Engineer: The design is a nanobody against a SnoaL-like domain-containing protein from Methanofollis, possibly just one domain of it.

Target: MFLSDKTREAVVRTMYAYAAAYNRKDADGVMELMAPEIIAIGCGQDEWAEGPEQVRAGMERDFAQCDTVSVEYGDLRIAADGIIAWVAAPFEITAIAGGKMQALRGRMTAVLMNTWDGWRFVQMHFSLPAAGQEEGQSFPAQG

Starting nanobody: DVQLVESGGGLVQPGGSLRLSCAASESIKNILGDAWYRQGPGEQRELVAVILTDGTPMYADSVKGRFTISRDNAKNMVYLLMSNLRPEDTAVYYCNRGYNVPWGQGTQVTVSS

Modelled complex:
Amino acid sequence: MFLSDKTREAVVRTMYAYAAAYNRKDADGVMELMAPEIIAIGCGQDEWAEGPEQVRAGMERDFAQCDTVSVEYGDLRIAADGIIAWVAAPFEITAIAGGKMQALRGRMTAVLMNTWDGWRFVQMHFSLPAAGQEEGQSFPAQG
Amino acid sequence: DVQLVESGGGLVQPGGSLRLSCAASESIKNILGDAWYRQGPGEQRELVAVILTDGTPMYADSVKGRFTISRDNAKNMVYLLMSNLRPEDTAVYYCNRGYNVPWGQGTQVTVSS
Repeated sequence: MFLSDKTREAVVRTMYAYAAAYNRKDADGVMELMAPEIIAIGCGQDEWAEGPEQVRAGMERDFAQCDTVSVEYGDLRIAADGIIAWVAAPFEITAIAGGKMQALRGRMTAVLMNTWDGWRFVQMHFSLPAAGQEEGQSFPAQG
Repeated sequence: DVQLVESGGGLVQPGGSLRLSCAASESIKNILGDAWYRQGPGEQRELVAVILTDGTPMYADSVKGRFTISRDNAKNMVYLLMSNLRPEDTAVYYCNRGYNVPWGQGTQVTVSS
């Protein structure tokens, strides 16, 4: 596997373009970065979206449920082979709704494909550490 | 490993001020927005302030205009300046820094008339 500087920069730009559009609540901007075959998996119990229509619906629900939202990534771990790239990173989503602030801090993975129009997401997955599972535990503690 | 140490709490009267500090025992990888949480008696831990990686602060409405979060990257410190304190601000305050960094012991803030 080989990762050129050009490929790394393009994938990084795509990752940040997604975050910037999401933070502006710009649904059209986010959808420009999605491939037709996108599967996006969020942290919530009902957050499994297949295809652009379901991704847009989930995102519009997110935007309707907050006044302010911000997504940030930690260090991006990037690899690529041919027209496929894959990324892993810590993430945080901070939202203010009804005057109350909430944060989801976890980790994400993404798979991207280089198309005629640039890099597009074909898979995204956001997850949180399991509730009730402390550092050093492979499984949740039993009461 | 990294340990967070909160300090600067204490007993104050309503309207008073405190400055909380958060020290880390060593450098933290994958710093995301640095944050302050608080947990009152019998309550869940709630997020009150975040300073994003680009320096932009965000606040819960309950503290906006009264609390100020700041960061000193050179000293690896995060602060919470609390002004015009109210009895409902009584809580143990915790900082949160970086991905998967364990919580510290917190610092008690008590606001009583």

How does it sit?

Analyst: All structures and binding changes here are computed, with no measurement to confirm them. Numbering is sequential along each chain, not by an antibody scheme.

The nanobody lies mostly across target strands. Its CDR1 Leu32 rests against target Tyr73, Phe91, Glu92 and Arg105. CDR2 meets target Glu72, Thr94 and Met101, CDR3 hydrogen-bonds to target Arg105 and Arg107, and the framework covers target Gly99 and Met101 through Ala103.

Engineer: Each step is compared with the best design so far, the template. What about Lys29 to Asp with Leu32 to Phe, in CDR1?

Analyst: Predicted binding is weaker. Lys29 only grazes target Asp75, whereas Leu32 is well surrounded. The variant has no reliable pose, so charge repulsion and crowding are only possibilities.

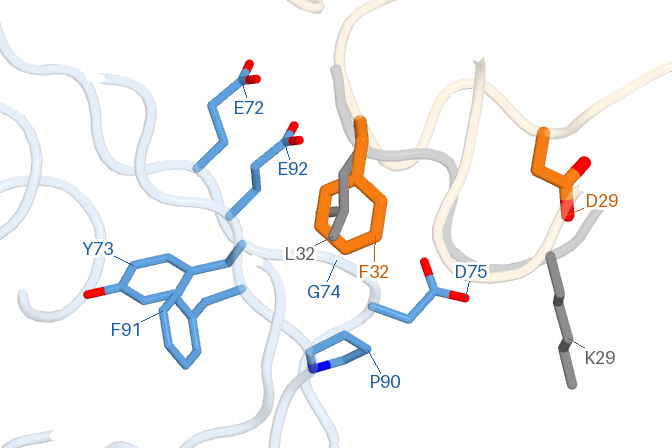
Lys29 to Asp and Leu32 to Phe near target Asp75, Phe91 and Glu92, with old side chains gray, new ones orange and target residues blue. Only one of the repeated predictions is pictured each time, with dashes for its possible hydrogen bonds; the text goes by what most predictions agree on, which may be fewer bonds.

Engineer: And Leu32 to Trp alone?

Analyst: The predicted effect is negative. No dependable placement emerges, which suggests the space leucine fills between target Tyr73 and Arg105 cannot take a large ring.

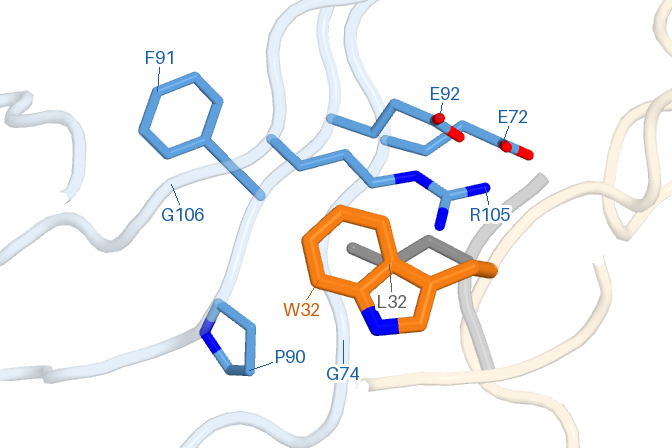
Leu32 to Trp near target Phe91, Glu92 and Arg105.

Engineer: Leu52 to Pro in CDR2, with Tyr99 to Asp in CDR3?

Analyst: That is inferior by the score. Leu52 lies against target Glu72, and Tyr99 hydrogen-bonds to target Arg107. Proline may distort the loop, but the new pose is too uncertain to tell.

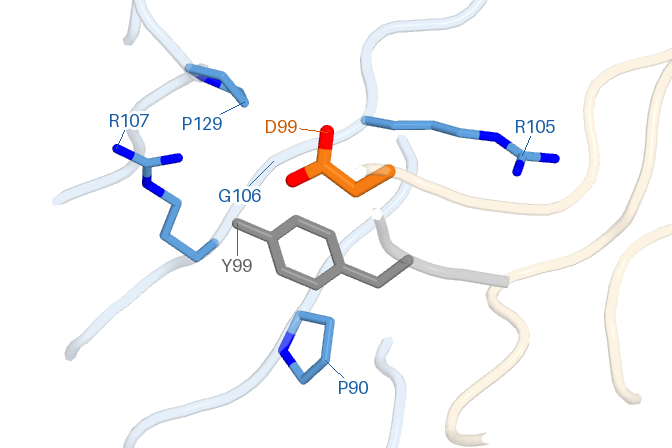
Tyr99 to Asp near target Pro90, Arg105 and Arg107.

Engineer: Leu32 to Tyr, plus Thr53 to Asn and Met58 to Ala in CDR2?

Analyst: Predicted binding is far weaker, with no trustworthy pose. The swaps may disturb Leu32's packing, Thr53's hydrogen bonds to target Glu72, and Met58's cover of target Thr68, Thr94 and Ile96. Their shares cannot be separated.

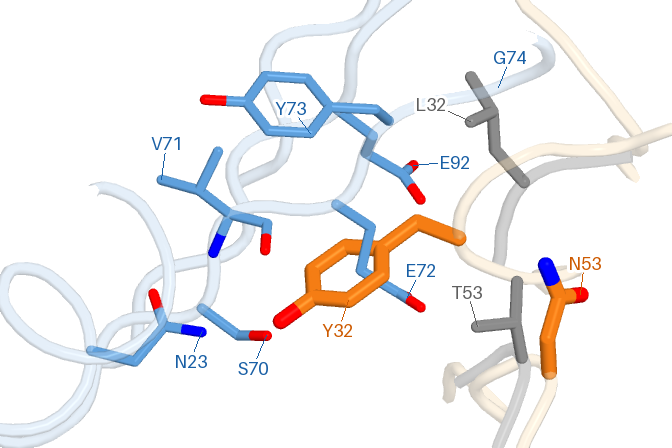
Leu32 to Tyr and Thr53 to Asn, overlaid on the earlier pose, near target Glu72, Tyr73 and Glu92.

Engineer: Leu32 to Tyr with its neighbour Gly33 to Leu?

Analyst: The pair is predicted to bind more weakly. Gly33's backbone hydrogen-bonds to target Glu92 and Arg105, and added bulk could obstruct that close approach, though the variant's placement is unresolved.

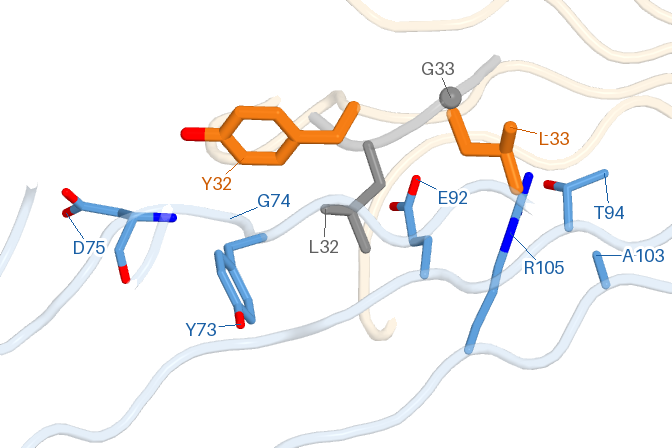
Leu32 to Tyr and Gly33 to Leu near target Tyr73, Glu92 and Arg105.

Engineer: Leu52 to Lys and Thr56 to Arg, in CDR2?

Analyst: The predicted effect is positive, and this becomes the template. Lys52 keeps leucine's packing on target Glu72, adds salt bridges to Glu72 and Glu92, and hydrogen-bonds to Thr94. Arg56 brushes target Ser70, where threonine had no lasting contact. Complementing the acidic patch probably helps, although the swaps come together.

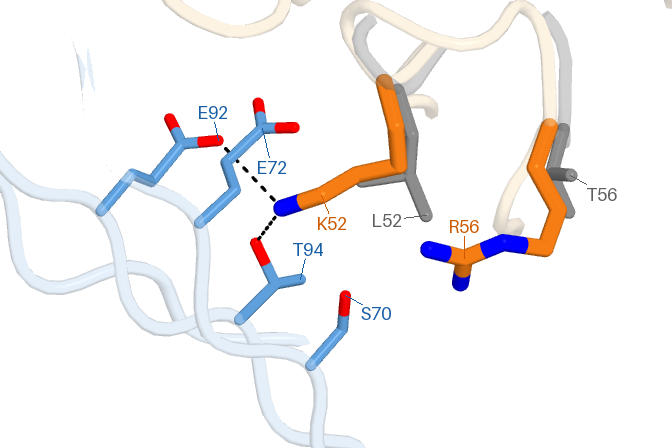
Leu52 to Lys and Thr56 to Arg near target Ser70, Glu72 and Glu92.

Engineer: Ile31 to Glu, Leu32 to Trp and Gly33 to Lys, all in CDR1?

Analyst: Predicted binding is weaker, and the pose is uncertain. Ile31 only skims target Tyr73 and Gly74, while Gly33 now bonds to target Glu72 and Arg105. Trp32 is unfavorable alone, so this says little about the others.

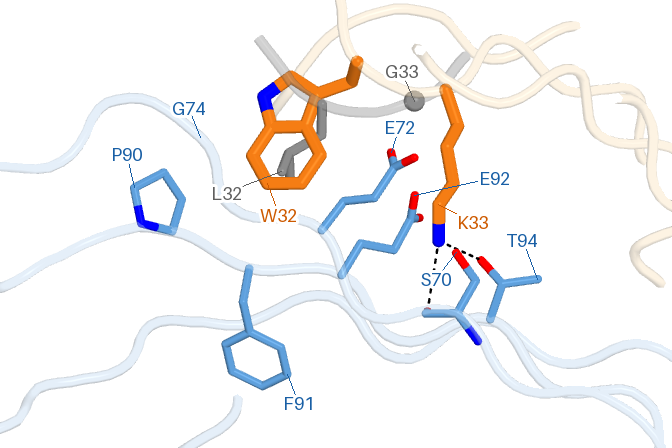
Leu32 to Trp and Gly33 to Lys near target Glu72, Phe91 and Glu92.

Engineer: Lys52 to Arg and Tyr59 to Phe in CDR2, with Asn96 to Trp in CDR3?

Analyst: That is far inferior by the score. Lys52's salt bridges and Asn96's hydrogen bond to target Arg105 are at stake, while Tyr59 is peripheral. Arginine keeps the charge, so bulk may matter, but there is no credible pose to check.

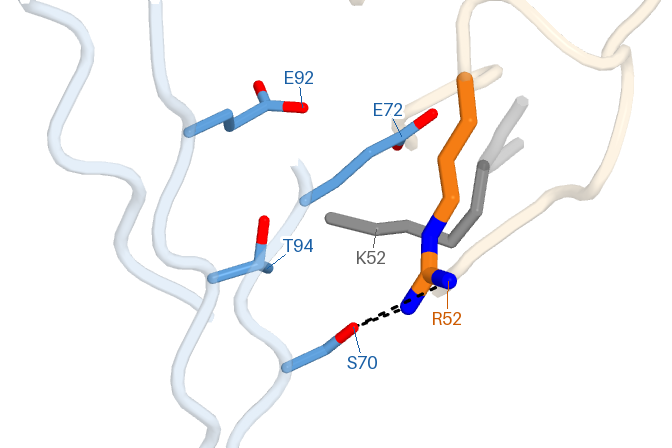
Lys52 to Arg near target Glu72, Glu92 and Thr94.

Engineer: Gly33 to Tyr with Lys52 to His?

Analyst: The predicted effect is strongly negative, with no settled pose. Tyrosine could crowd Gly33's approach to target Arg105, and histidine, shorter and mostly neutral, is an unlikely substitute in lysine's salt bridges.

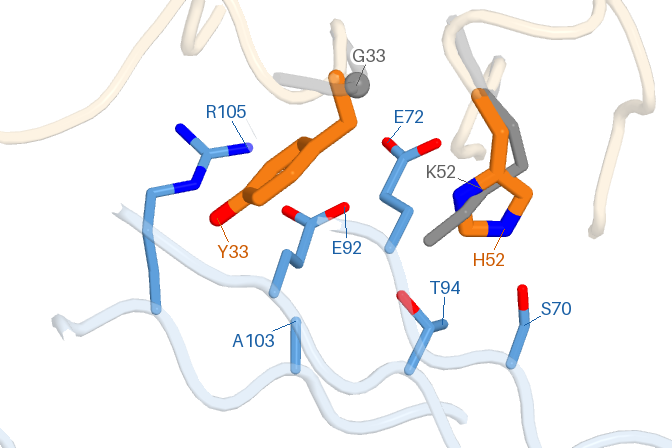
Gly33 to Tyr and Lys52 to His, overlaid on the earlier pose, near target Glu72, Glu92 and Arg105.

Engineer: Asn96 to Ile and Tyr99 to Glu, in CDR3?

Analyst: Predicted binding is about unchanged, so the template stays. Ile96 loses the hydrogen bond to target Arg105. Glu99 still touches target Pro90 but loses the bond to Arg107. Those bonds seem dispensable, unless the swaps offset each other.

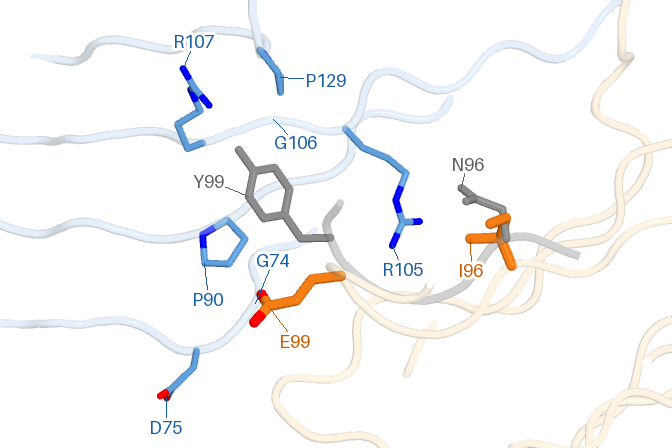
Asn96 to Ile and Tyr99 to Glu near target Pro90, Arg105 and Arg107.

Engineer: Lys52 to Phe with Tyr99 to Ser?

Analyst: This variant is predicted to bind more weakly. Phe52 lies against target Ser70, Glu72 and Thr94 but cannot form salt bridges, and Ser99 loses tyrosine's contacts. Either loss could contribute.

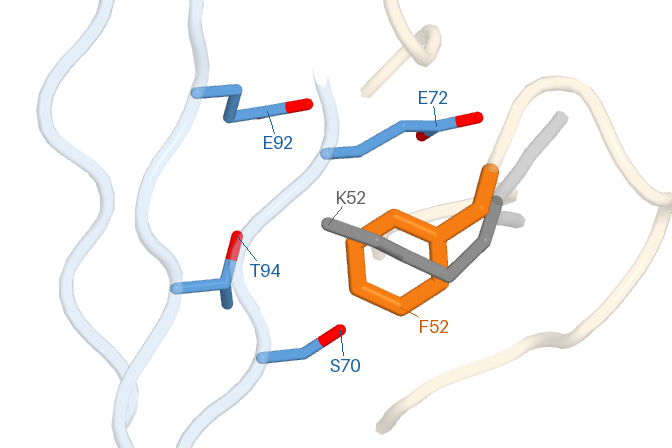
Lys52 to Phe near target Ser70, Glu72 and Thr94.

Engineer: Asp54 to Ser, in CDR2?

Analyst: It is superior by the score and becomes the template. Neither side chain steadily touches the target, so the effect looks indirect. Lys52 trades its hydrogen bond with target Thr94 for one with Ser70's backbone. Removing negative charge from a loop facing glutamates may help.

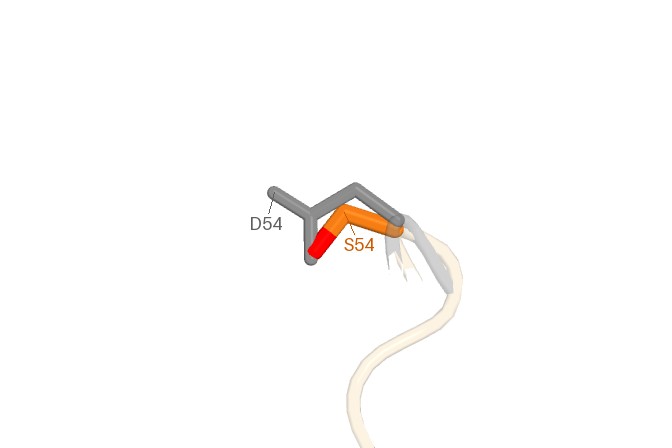
Asp54 to Ser, with no target residue close enough to draw.

Engineer: Lys52 back to Leu?

Analyst: Predicted binding is weaker. Leucine retains packing on target Glu72 but gives up the salt bridge to Glu92 and hydrogen bonds to Ser70. This lone swap supports the value of lysine's charged tip.

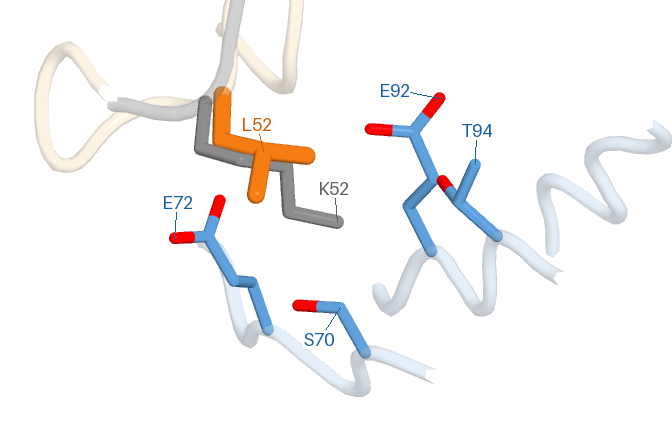
Lys52 to Leu near target Ser70, Glu72 and Glu92.

Engineer: Tyr59 to Asn?

Analyst: The predicted effect is negative. Both residues only graze target Ile96 and Met101, and the binder's Tyr99 loses touch with target Pro129. These contacts do not readily explain the result.

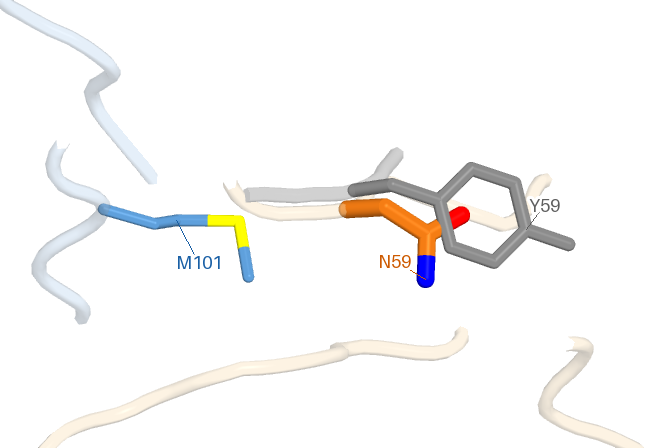
Tyr59 to Asn near target Met101.

Engineer: Thr53 to Lys with Tyr99 to Asp?

Analyst: Predicted binding is stronger, making this the template. Lys53 keeps the backbone bond to target Glu72, loses threonine's side-chain bond, and reaches Gly74. Asp99 leaves tyrosine's patch around target Pro90 and Arg107 to rest against Arg105. Both charges plausibly suit their surroundings, but neither swap is isolated.

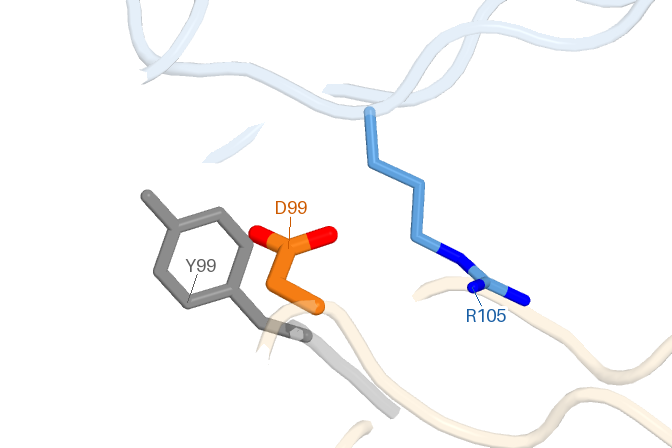
Tyr99 to Asp beside target Arg105, with the old binder overlaid on the new pose.

Engineer: Gly33 to Asn, plus Val50 to Leu and Pro57 to Ile in CDR2?

Analyst: The trio is predicted to bind more tightly and is carried forward. Asn33 replaces glycine's backbone bond to target Arg105 with side-chain bonds to Glu92 and Arg105, which suits an amide that both donates and accepts. Leu50 covers target Met101 as valine did, position 57 stays out of contact, and Arg56 gains a hydrogen bond to target Ser70. Any of these swaps may contribute.

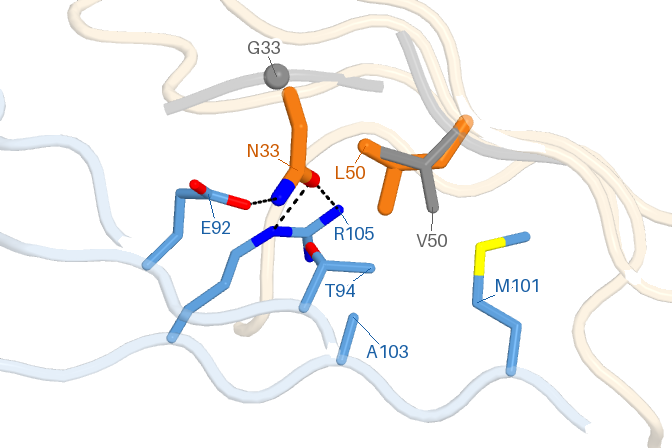
Gly33 to Asn and Val50 to Leu near target Glu92, Met101 and Arg105.

Engineer: Asn33 to Glu with Asn96 to Trp?

Analyst: Predicted binding is much weaker. Glu33 forms a salt bridge with target Arg105 but sits against the like charge of Glu92. Trp96 leans on that arginine without asparagine's hydrogen bond. Repulsion, bulk or both could be responsible.

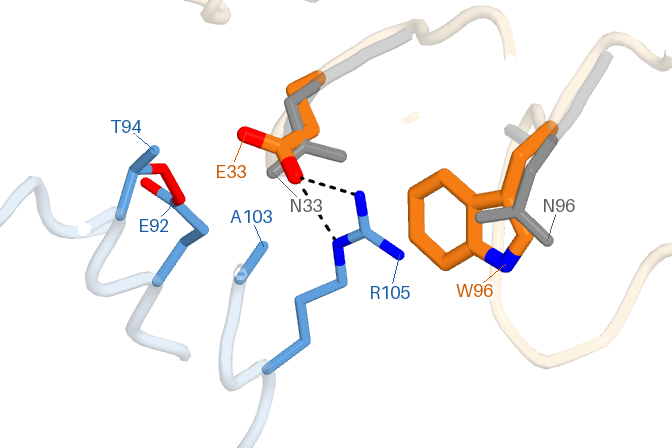
Asn33 to Glu and Asn96 to Trp near target Glu92 and Arg105.

Engineer: Which design is best overall?

Analyst: The template carrying Asn33, Leu50, Lys52, Lys53, Ser54, Arg56, Ile57 and Asp99. It is far superior to the start by the score, with a confidently modelled interface.

Final nanobody: DVQLVESGGGLVQPGGSLRLSCAASESIKNILNDAWYRQGPGEQRELVALIKKSGRIMYADSVKGRFTISRDNAKNMVYLLMSNLRPEDTAVYYCNRGDNVPWGQGTQVTVSS

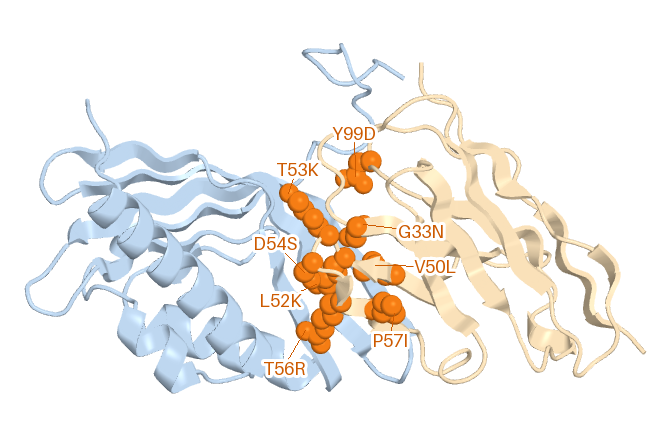
The final complex, with the target pale blue, the binder pale orange and side chains that differ from the start as orange spheres.

Engineer: What does this target want from a binder?

Analyst: The predictions favor a positive, polar CDR2 facing the acidic strands. The clearest case is Lys52, which pairs with target Glu92 and hydrogen-bonds to Ser70. In the final model, Lys53 pairs with target Asp75, Ser54 bonds to Glu72, and Arg56 to Ser70. Target Arg105 is met by the binder's Asp99, Asn96 and Asn33, whose neutral amide also reaches target Glu92.

They also favor nonpolar packing: Leu32 against target Pro90 and Phe91, Leu47 and Leu50 over Met101, and Met58 over Thr94 and Ile96. Tyr59 is worth keeping too.

The things to avoid are aromatic rings at binder position 32, losing Lys52 and restoring Asp54. Bulky or acidic residues at 33 and tryptophan at 96 also look unfavorable, though they appear only alongside other swaps.